Mutating a minibinder against a Streptomyces DUF6415 protein

An arginine stood out on the target's helical binding surface, about a turn from an aspartate and next to a leucine, so that charged and hydrophobic groups lay side by side. The target was a DUF6415 family natural product biosynthesis protein from Streptomyces, and its partner was an 89-residue minibinder.

Target sequence: MTGDRSPNSPAHEGMRIATRRVLAADAEPPSTDELQDLQRLYRGAIQQLIPRVEDAAFVLPRDDVPRACALVGIGEARRRLDERPATGLPAGIAHAQRLARSVNALLDHAENLRLRAPAR

Starting binder sequence: PNFNIKMSEEEKEKIAELVLKLFEFIAKGKVSEERKKVYKELEERFLKNEDLKKLYEIYVKSYEKNSGGESAKRFAIIELGVLYLFVIA

Predicted starting complex, target first:
Amino acid sequence: MTGDRSPNSPAHEGMRIATRRVLAADAEPPSTDELQDLQRLYRGAIQQLIPRVEDAAFVLPRDDVPRACALVGIGEARRRLDERPATGLPAGIAHAQRLARSVNALLDHAENLRLRAPAR
Amino acid sequence: PNFNIKMSEEEKEKIAELVLKLFEFIAKGKVSEERKKVYKELEERFLKNEDLKKLYEIYVKSYEKNSGGESAKRFAIIELGVLYLFVIA
């Protein structure tokens, strides 16, 4: 409860739970209002995660494979933030799923790179 | 930017619990009175803290450009909640 300093912070755990809403195999389609909330949540998470993953990546050697993978993931997440999906609920859901996958990928990168940081 | 937010550790933990509860309700995919109560309690706590109030009002004004007043508040609460968990908590 207090002072938990595990690699999987409450923010990371909470966000992973939220991505299941659109990524779980048995997920019910969200309503339009739910979709707006989910997209806002995922976009916010990506916006906070990108600079954190960048900071962790840039302290690693330039030939580090996990670093390179993280930077590719950041590029993909940025492109997804700039997407303008077609009008309609199915396109909006597909976009939310892409955002949610980037959230999970960035969470994985942040956790993985944190374990490798020299100033642990 | 640096967030020097003045509040007790007890209040910090309470806000974090509410934000995590809100995310859980969003993940469940149902609109409920319990979810509405969490939005209202988070707004109340954001407005009570001088630093969080400033951030909340900035987010609300940003969203009011393209959203109705209630939607703008809901989006502001979600966005400040995300910031809170990653930066402040």
């Amino acid at each position: 409860m207090t002072g938990d300093r595990s690699p999987n912070s409450p923010a990371h755990e909470g966000m992973r739970i939220a991505t299941r809403r659109v990524l779980a195999a048995d997920a019910e389609p969200p309503s339009t209002d739910e979709l707006q909330d989910l997209q806002r949540l995922y976009r916010g998470a990506i916006q906070q995660l990108i600079p954190r993953v960048e900071d962790a990546a840039f302290v690693l050697p330039r030939d580090d494979v996990p670093r390179a993978c993280a930077l590719v993931g950041i590029g993909e997440a940025r492109r997804r933030l700039d997407e303008r999906p077609a009008t309609g609920l199915p396109a909006g859901i597909a976009h939310a799923q892409r955002l949610a996958r980037s959230v999970n990928a960035l969470l994985d990168h942040a956790e993985n790179l944190r374990l490798r940081a020299p100033a642990r | 930017p640096n967030f020097n937010i003045k509040m007790s550790e007890e209040e910090k933990e309470k806000i974090a619990e509410l934000v995590l509860k809100l995310f859980e309700f969003i993940a469940k995919g149902k609109v409920s009175e319990e979810r509405k109560k969490v939005y209202k309690e988070l707004e109340e706590r954001f407005l009570k803290n001088e630093d969080l109030k400033k951030l909340y009002e900035i987010y609300v004004k940003s969203y009011e450009k393209n959203s109705g007043g209630e939607s703008a508040k809901r989006f502001a609460i979600i966005e400040l909640g995300v910031l809170y968990l990653f930066v402040i908590a």

All structures and binding effects here came from computation, with nothing measured at the bench. At the start, the binder's first helix lay against target residues including Pro10, Met15, Ala18 and Leu38. Its fourth helix ran past that arginine, Arg40, along the target from Gln36 to Arg52. Each candidate was made from, and compared with, the best design so far, called the parent.

The first candidate had asparagine in place of binder Val82 and scored below the parent. Valine had rested against target Gly44. Asparagine kept that contact and added a hydrogen bond to the backbone of target Leu41, but the bond probably did not repay the cost of taking a polar amide out of water.

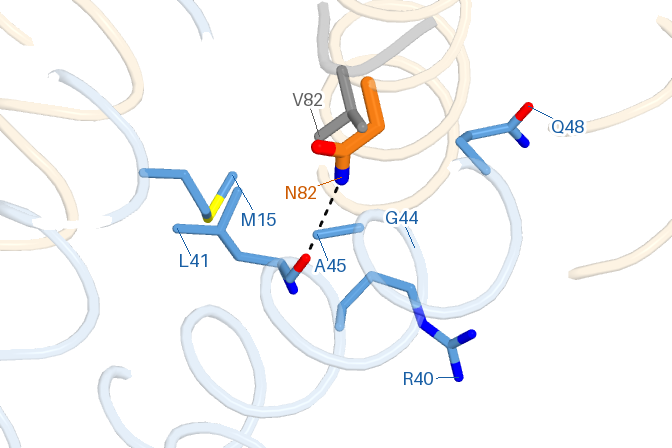
Asparagine in place of Val82 near target Leu41 and Gly44, with the old side chain gray, the new one orange and target residues blue. The close-ups each come from a single predicted structure, whose polar contacts are dashed; only those that persist from model to model count as bonds in the text.

With lysine in place of binder Arg74, computed binding went down. Both side chains lay against target Asp37 and formed a salt bridge with it, so the contacts did not explain the difference. Arginine's broad guanidinium group may simply have paired better with the carboxylate.

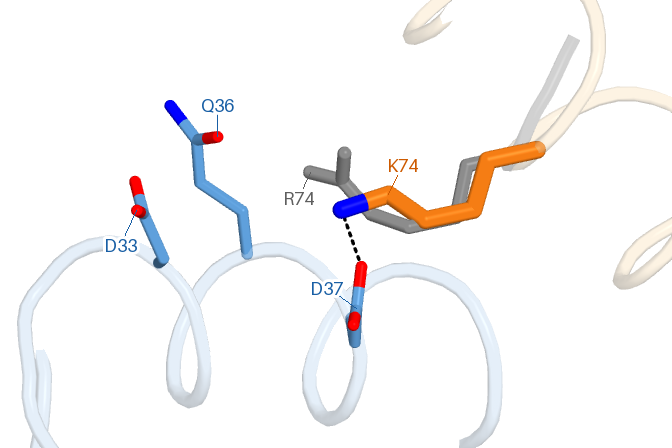
Lysine in place of Arg74, with target Asp33, Gln36 and Asp37.

Asparagine in place of binder Phe75 was predicted to weaken binding. The ring had covered target Gln36 and Arg40, whereas asparagine hardly reached Arg40, and binder Arg74 also lost its packing against target Asp37. Polar side chains like glutamine and arginine have hydrocarbon stems, which a short amide probably covered poorly.

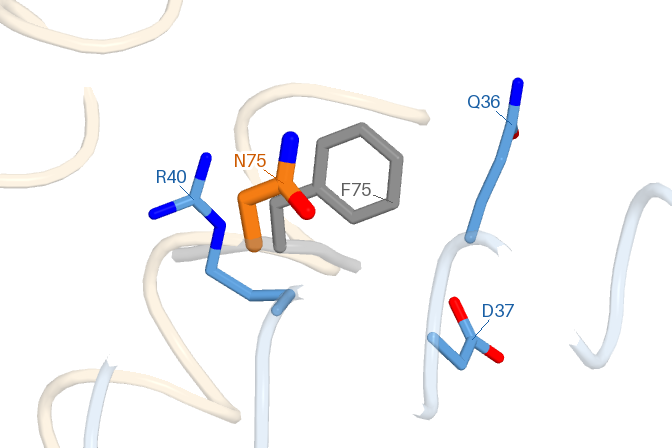
Asparagine in place of Phe75, with target Gln36, Asp37 and Arg40.

Leucine in place of binder Phe75 was predicted to strengthen binding, and this candidate became the parent. Leucine retained the packing against target Gln36 and Arg40. Binder Glu79 now also leaned on Arg40, while binder Phe86 gave up packing against target Arg52. The smaller side chain may have kept the nonpolar cover while letting its neighbors settle around Arg40.

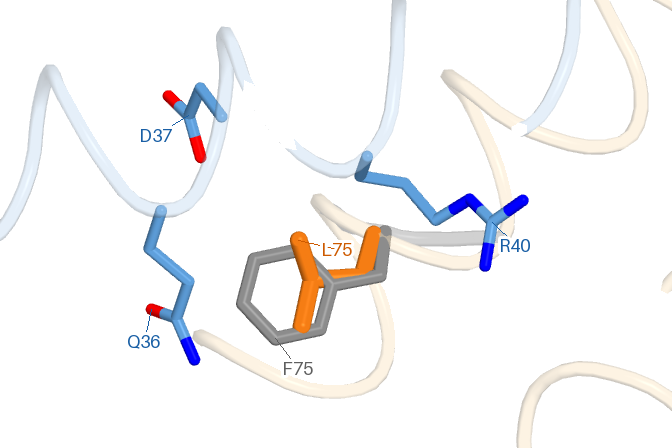
Leucine in place of Phe75, with target Gln36, Asp37 and Arg40.

A candidate combining histidine in place of binder Phe23 with phenylalanine in place of Ala27 scored far below the parent. Histidine still met target Leu41 but lost Met15. The new ring at position 27 kept alanine's contacts with target Ile17 and Ala18 and reached Arg20 and Arg21, with a backbone hydrogen bond to the latter. Lost hydrophobic packing, crowding or both could have outweighed those gains, but the two mutations could not be separated.

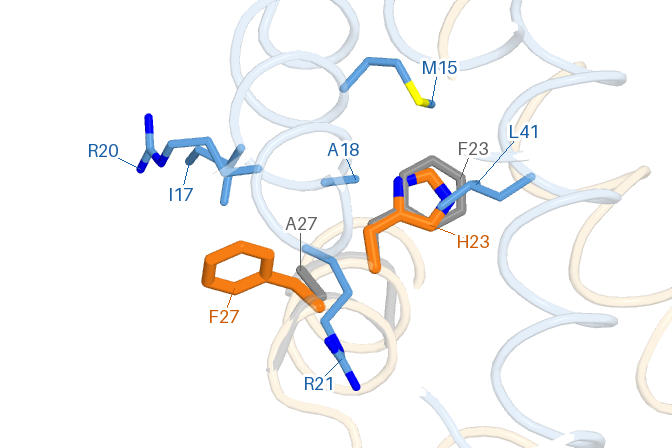
Histidine in place of Phe23 and phenylalanine in place of Ala27, with target Met15, Ile17, Ala18, Arg20, Arg21 and Leu41.

Lysine in place of binder Ser71 left computed binding about the same and was not kept. Serine had no persistent partner, whereas lysine formed a salt bridge with target Asp33 and both packed against and hydrogen-bonded to Gln36. Desolvating and ordering a flexible lysine may have cost as much as these contacts returned.

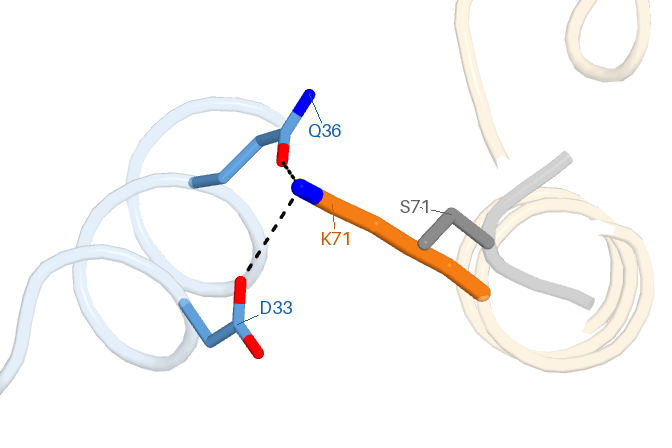
Lysine in place of Ser71, with target Asp33 and Gln36.

Methionine in place of binder Ala27 was expected to reduce affinity sharply. Alanine had sat against target Ile17 and Ala18, but no reliable bound arrangement emerged with methionine, so there were no new contacts to interpret. Together with the phenylalanine candidate, this suggested little room at position 27.

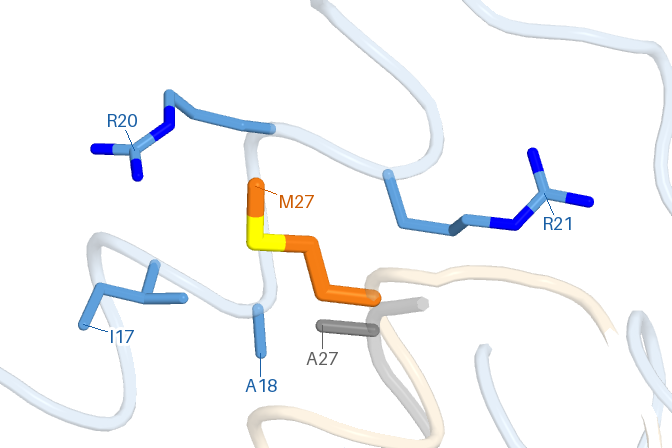
Methionine in place of Ala27, with target Ile17, Ala18, Arg20 and Arg21.

With asparagine in place of binder Leu85 and leucine in place of Phe86, the candidate was predicted to bind worse. Asparagine sat against target Ala11, which Leu85 had only grazed. Leu86 lost Ala11 and gained Ala45, keeping the target's Met15, Gln48 and Leu49 and the backbone hydrogen bond to Arg52. So modest a rearrangement gave no clear explanation, and either the added polarity or the missing ring could have been responsible.

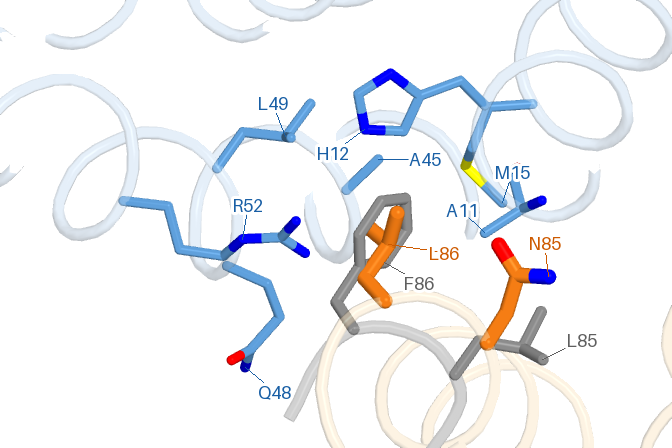
Asparagine in place of Leu85 and leucine in place of Phe86, with target Ala11, Met15, Ala45, Gln48, Leu49 and Arg52.

Leucine in place of binder Ile26, together with isoleucine in place of Leu83, scored above the parent, and both were carried forward. Position 26 traded firm contact with target Leu38 for light contact across Arg21, Glu34, Asp37, Leu38 and Leu41. Ile83 settled against target Gln48, which leucine had only brushed, and binder Phe23 picked up target Gly14. Both mutations preserved size and hydrophobicity, so better shape matching was the likely cause, though neither could be credited alone.

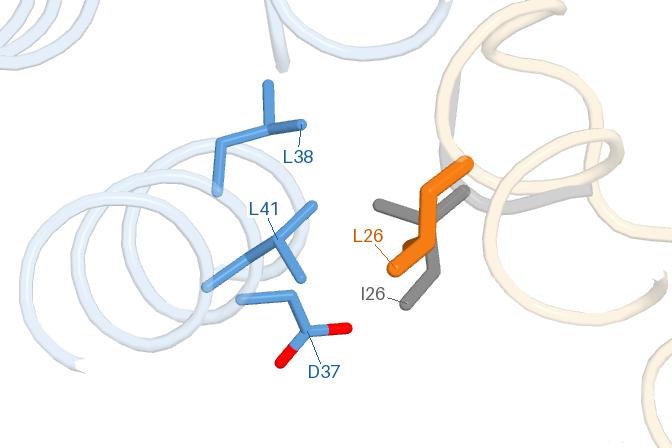
Leucine in place of Ile26, with target Asp37, Leu38 and Leu41.

Aspartate in place of binder Tyr63, on the third helix, made computed binding go up and joined the parent. Tyrosine had lain against target Arg40 and hydrogen-bonded to it. Aspartate formed a salt bridge instead, suggesting that an opposite charge suited the arginine better than a ring here. A hydrogen bond from binder Tyr39 to target Asp37 also appeared, as did a backbone hydrogen bond between binder Leu75 and Arg40.

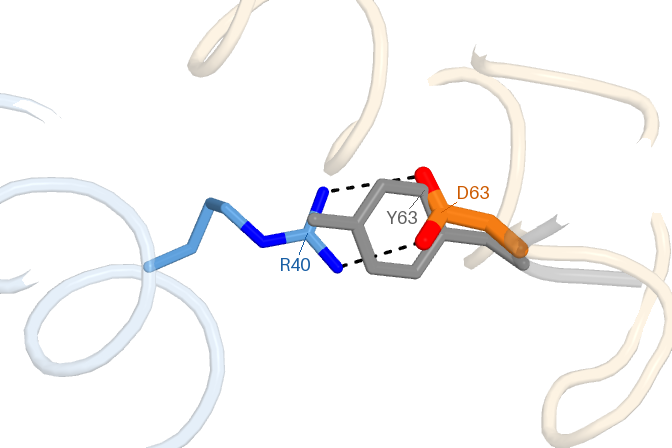
Aspartate in place of Tyr63, with target Arg40.

Lysine in place of binder Ser71, tried on this newer parent, scored about level with it and was set aside. Where serine had skimmed target Gln36, lysine hydrogen-bonded to it and paired with Asp33, while binder Tyr39 lost its bond to target Asp37. In both backgrounds, extra polar contacts here brought no clear predicted benefit.

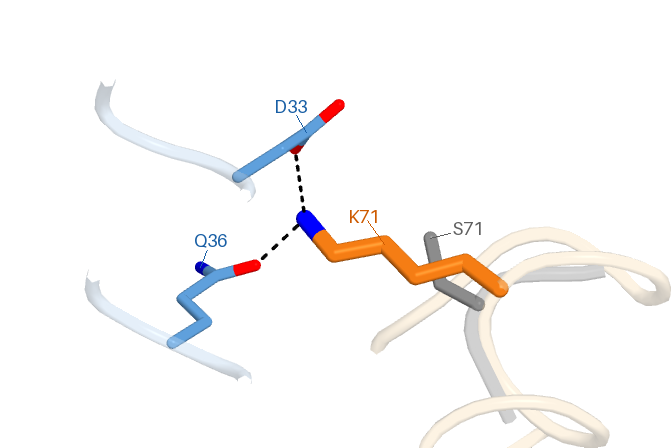
Lysine in place of Ser71 on the newer parent, with target Asp33 and Gln36.

Tyrosine in place of binder Ala76 was expected to reduce affinity. Alanine had made glancing contact with target Arg40, and tyrosine found no lasting partner. Binder Asp63 lost its salt bridge to Arg40, Leu75 its backbone bond to the same residue, and Tyr39 its bond to target Asp37. The bulky ring probably disturbed the arrangement around the arginine.

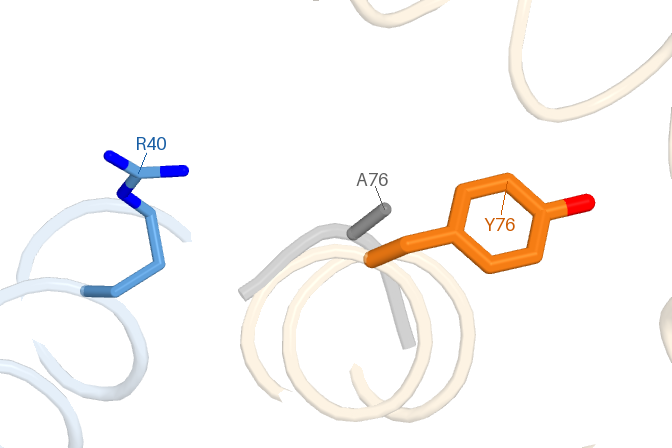
Tyrosine in place of Ala76, with target Arg40.

With lysine in place of binder Leu75, computed binding went down steeply. Lysine still lay along target Gln36 and Arg40 and even hydrogen-bonded to Gln36, but the backbone bond to Arg40 disappeared, as did the bond from binder Tyr39 to target Asp37. A positive charge beside the arginine was a plausible cause. Like the earlier asparagine, it pointed to a preference for a nonpolar side chain here.

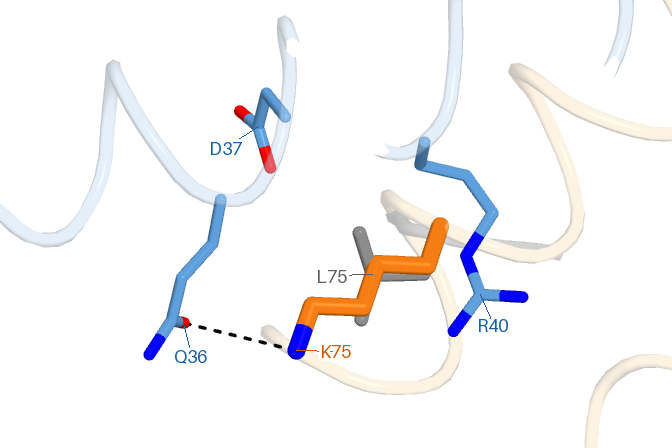
Lysine in place of Leu75, with target Gln36, Asp37 and Arg40.

Serine in place of binder Arg74 was predicted to weaken binding. In this parent, arginine had hydrogen-bonded to target Gln36 as well as packing and forming a salt bridge with Asp37. Serine only just reached Asp37. Since lysine had also fallen short, the position seemed to favor arginine's reach and geometry as well as its charge.

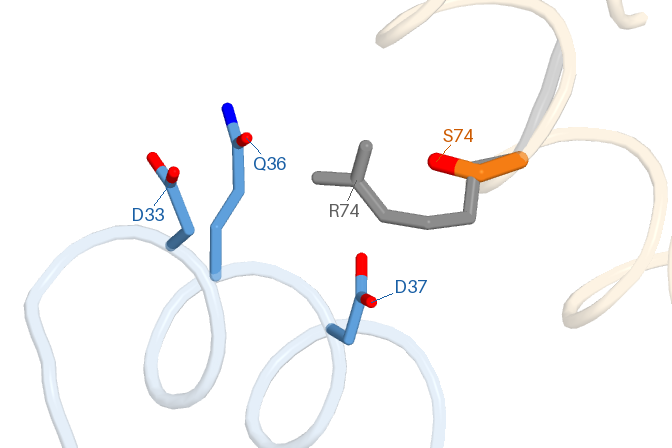
Serine in place of Arg74, with target Asp33, Gln36 and Asp37.

The candidate with tryptophan in place of binder Leu26 was predicted to bind far worse. The indole pressed against target Leu38 and Leu41, which leucine had touched lightly, but binder Tyr39 and Leu75 lost their hydrogen bonds to target Asp37 and Arg40, respectively. The large ring may have made its own contacts by pushing the surrounding interface out of register.

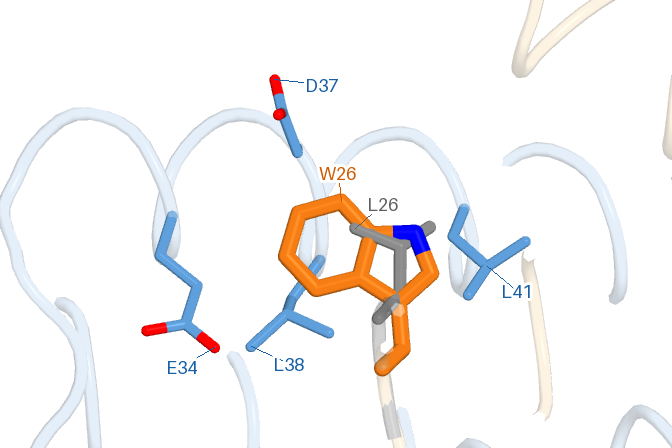
Tryptophan in place of Leu26, with target Glu34, Asp37, Leu38 and Leu41.

Valine in place of binder Leu20, paired with serine in place of Ile78, scored far below the parent. Valine kept only a trace of leucine's contact with target Pro10. Ile78 had spanned target Asp37, Arg40 and Leu41, whereas serine merely grazed Leu41. New packing by binder Leu75, Val82 and Leu85 did not compensate. Lost hydrophobic surface was the likely cause, though each mutation's share remained unknown.

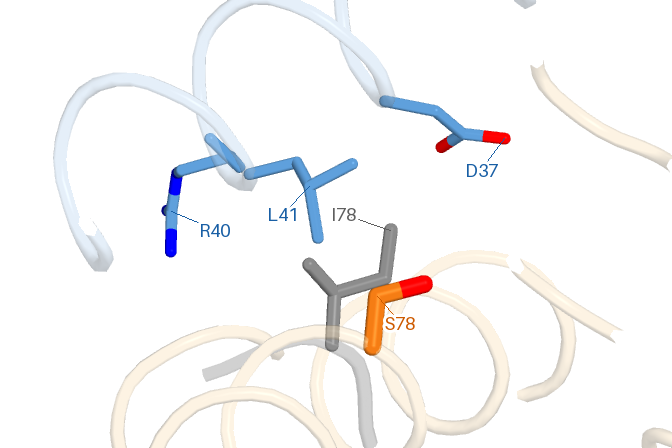
Serine in place of Ile78, with target Asp37, Arg40 and Leu41.

The best design overall carried leucine in place of Ile26, aspartate in place of Tyr63, leucine in place of Phe75 and isoleucine in place of Leu83. It was predicted to bind far better than the starting design, and its interface was modelled with confidence.

Final binder sequence: PNFNIKMSEEEKEKIAELVLKLFEFLAKGKVSEERKKVYKELEERFLKNEDLKKLYEIYVKSDEKNSGGESAKRLAIIELGVIYLFVIA

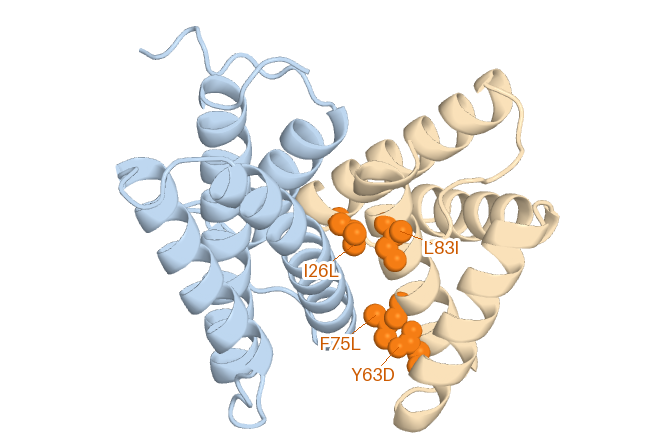
The final complex, with the target pale blue, the binder pale orange and the side chains that differ from the start shown as orange spheres.

Taken together, the predictions favored a binder that met target Arg40 with both negative charge and nonpolar cover: salt bridges from Asp63 and Glu79, and packing from Leu75 and Ile78. Beside these, they favored arginine at binder position 74 for target Gln36 and Asp37, with binder Tyr39 also bonding to the aspartate. The binder's remaining contacts were largely hydrophobic, with Leu20 on target Pro10, Phe23 on Gly14, Met15 and Leu41, Val82 on Gly44, Ile83 on Gln48, Leu85 on Ala11, and Phe86 on Ala11, Gln48 and Leu49. Several of these had been changed only in pairs, so their individual importance was less certain.

The predictions also favored a medium aliphatic side chain at binder position 26 and alanine at 27 and 76. They argued against large side chains at those positions, polar replacements in the hydrophobic face, and a positive charge at 75 beside target Arg40. Additional contacts, as from lysine at 71, did not by themselves raise predicted affinity.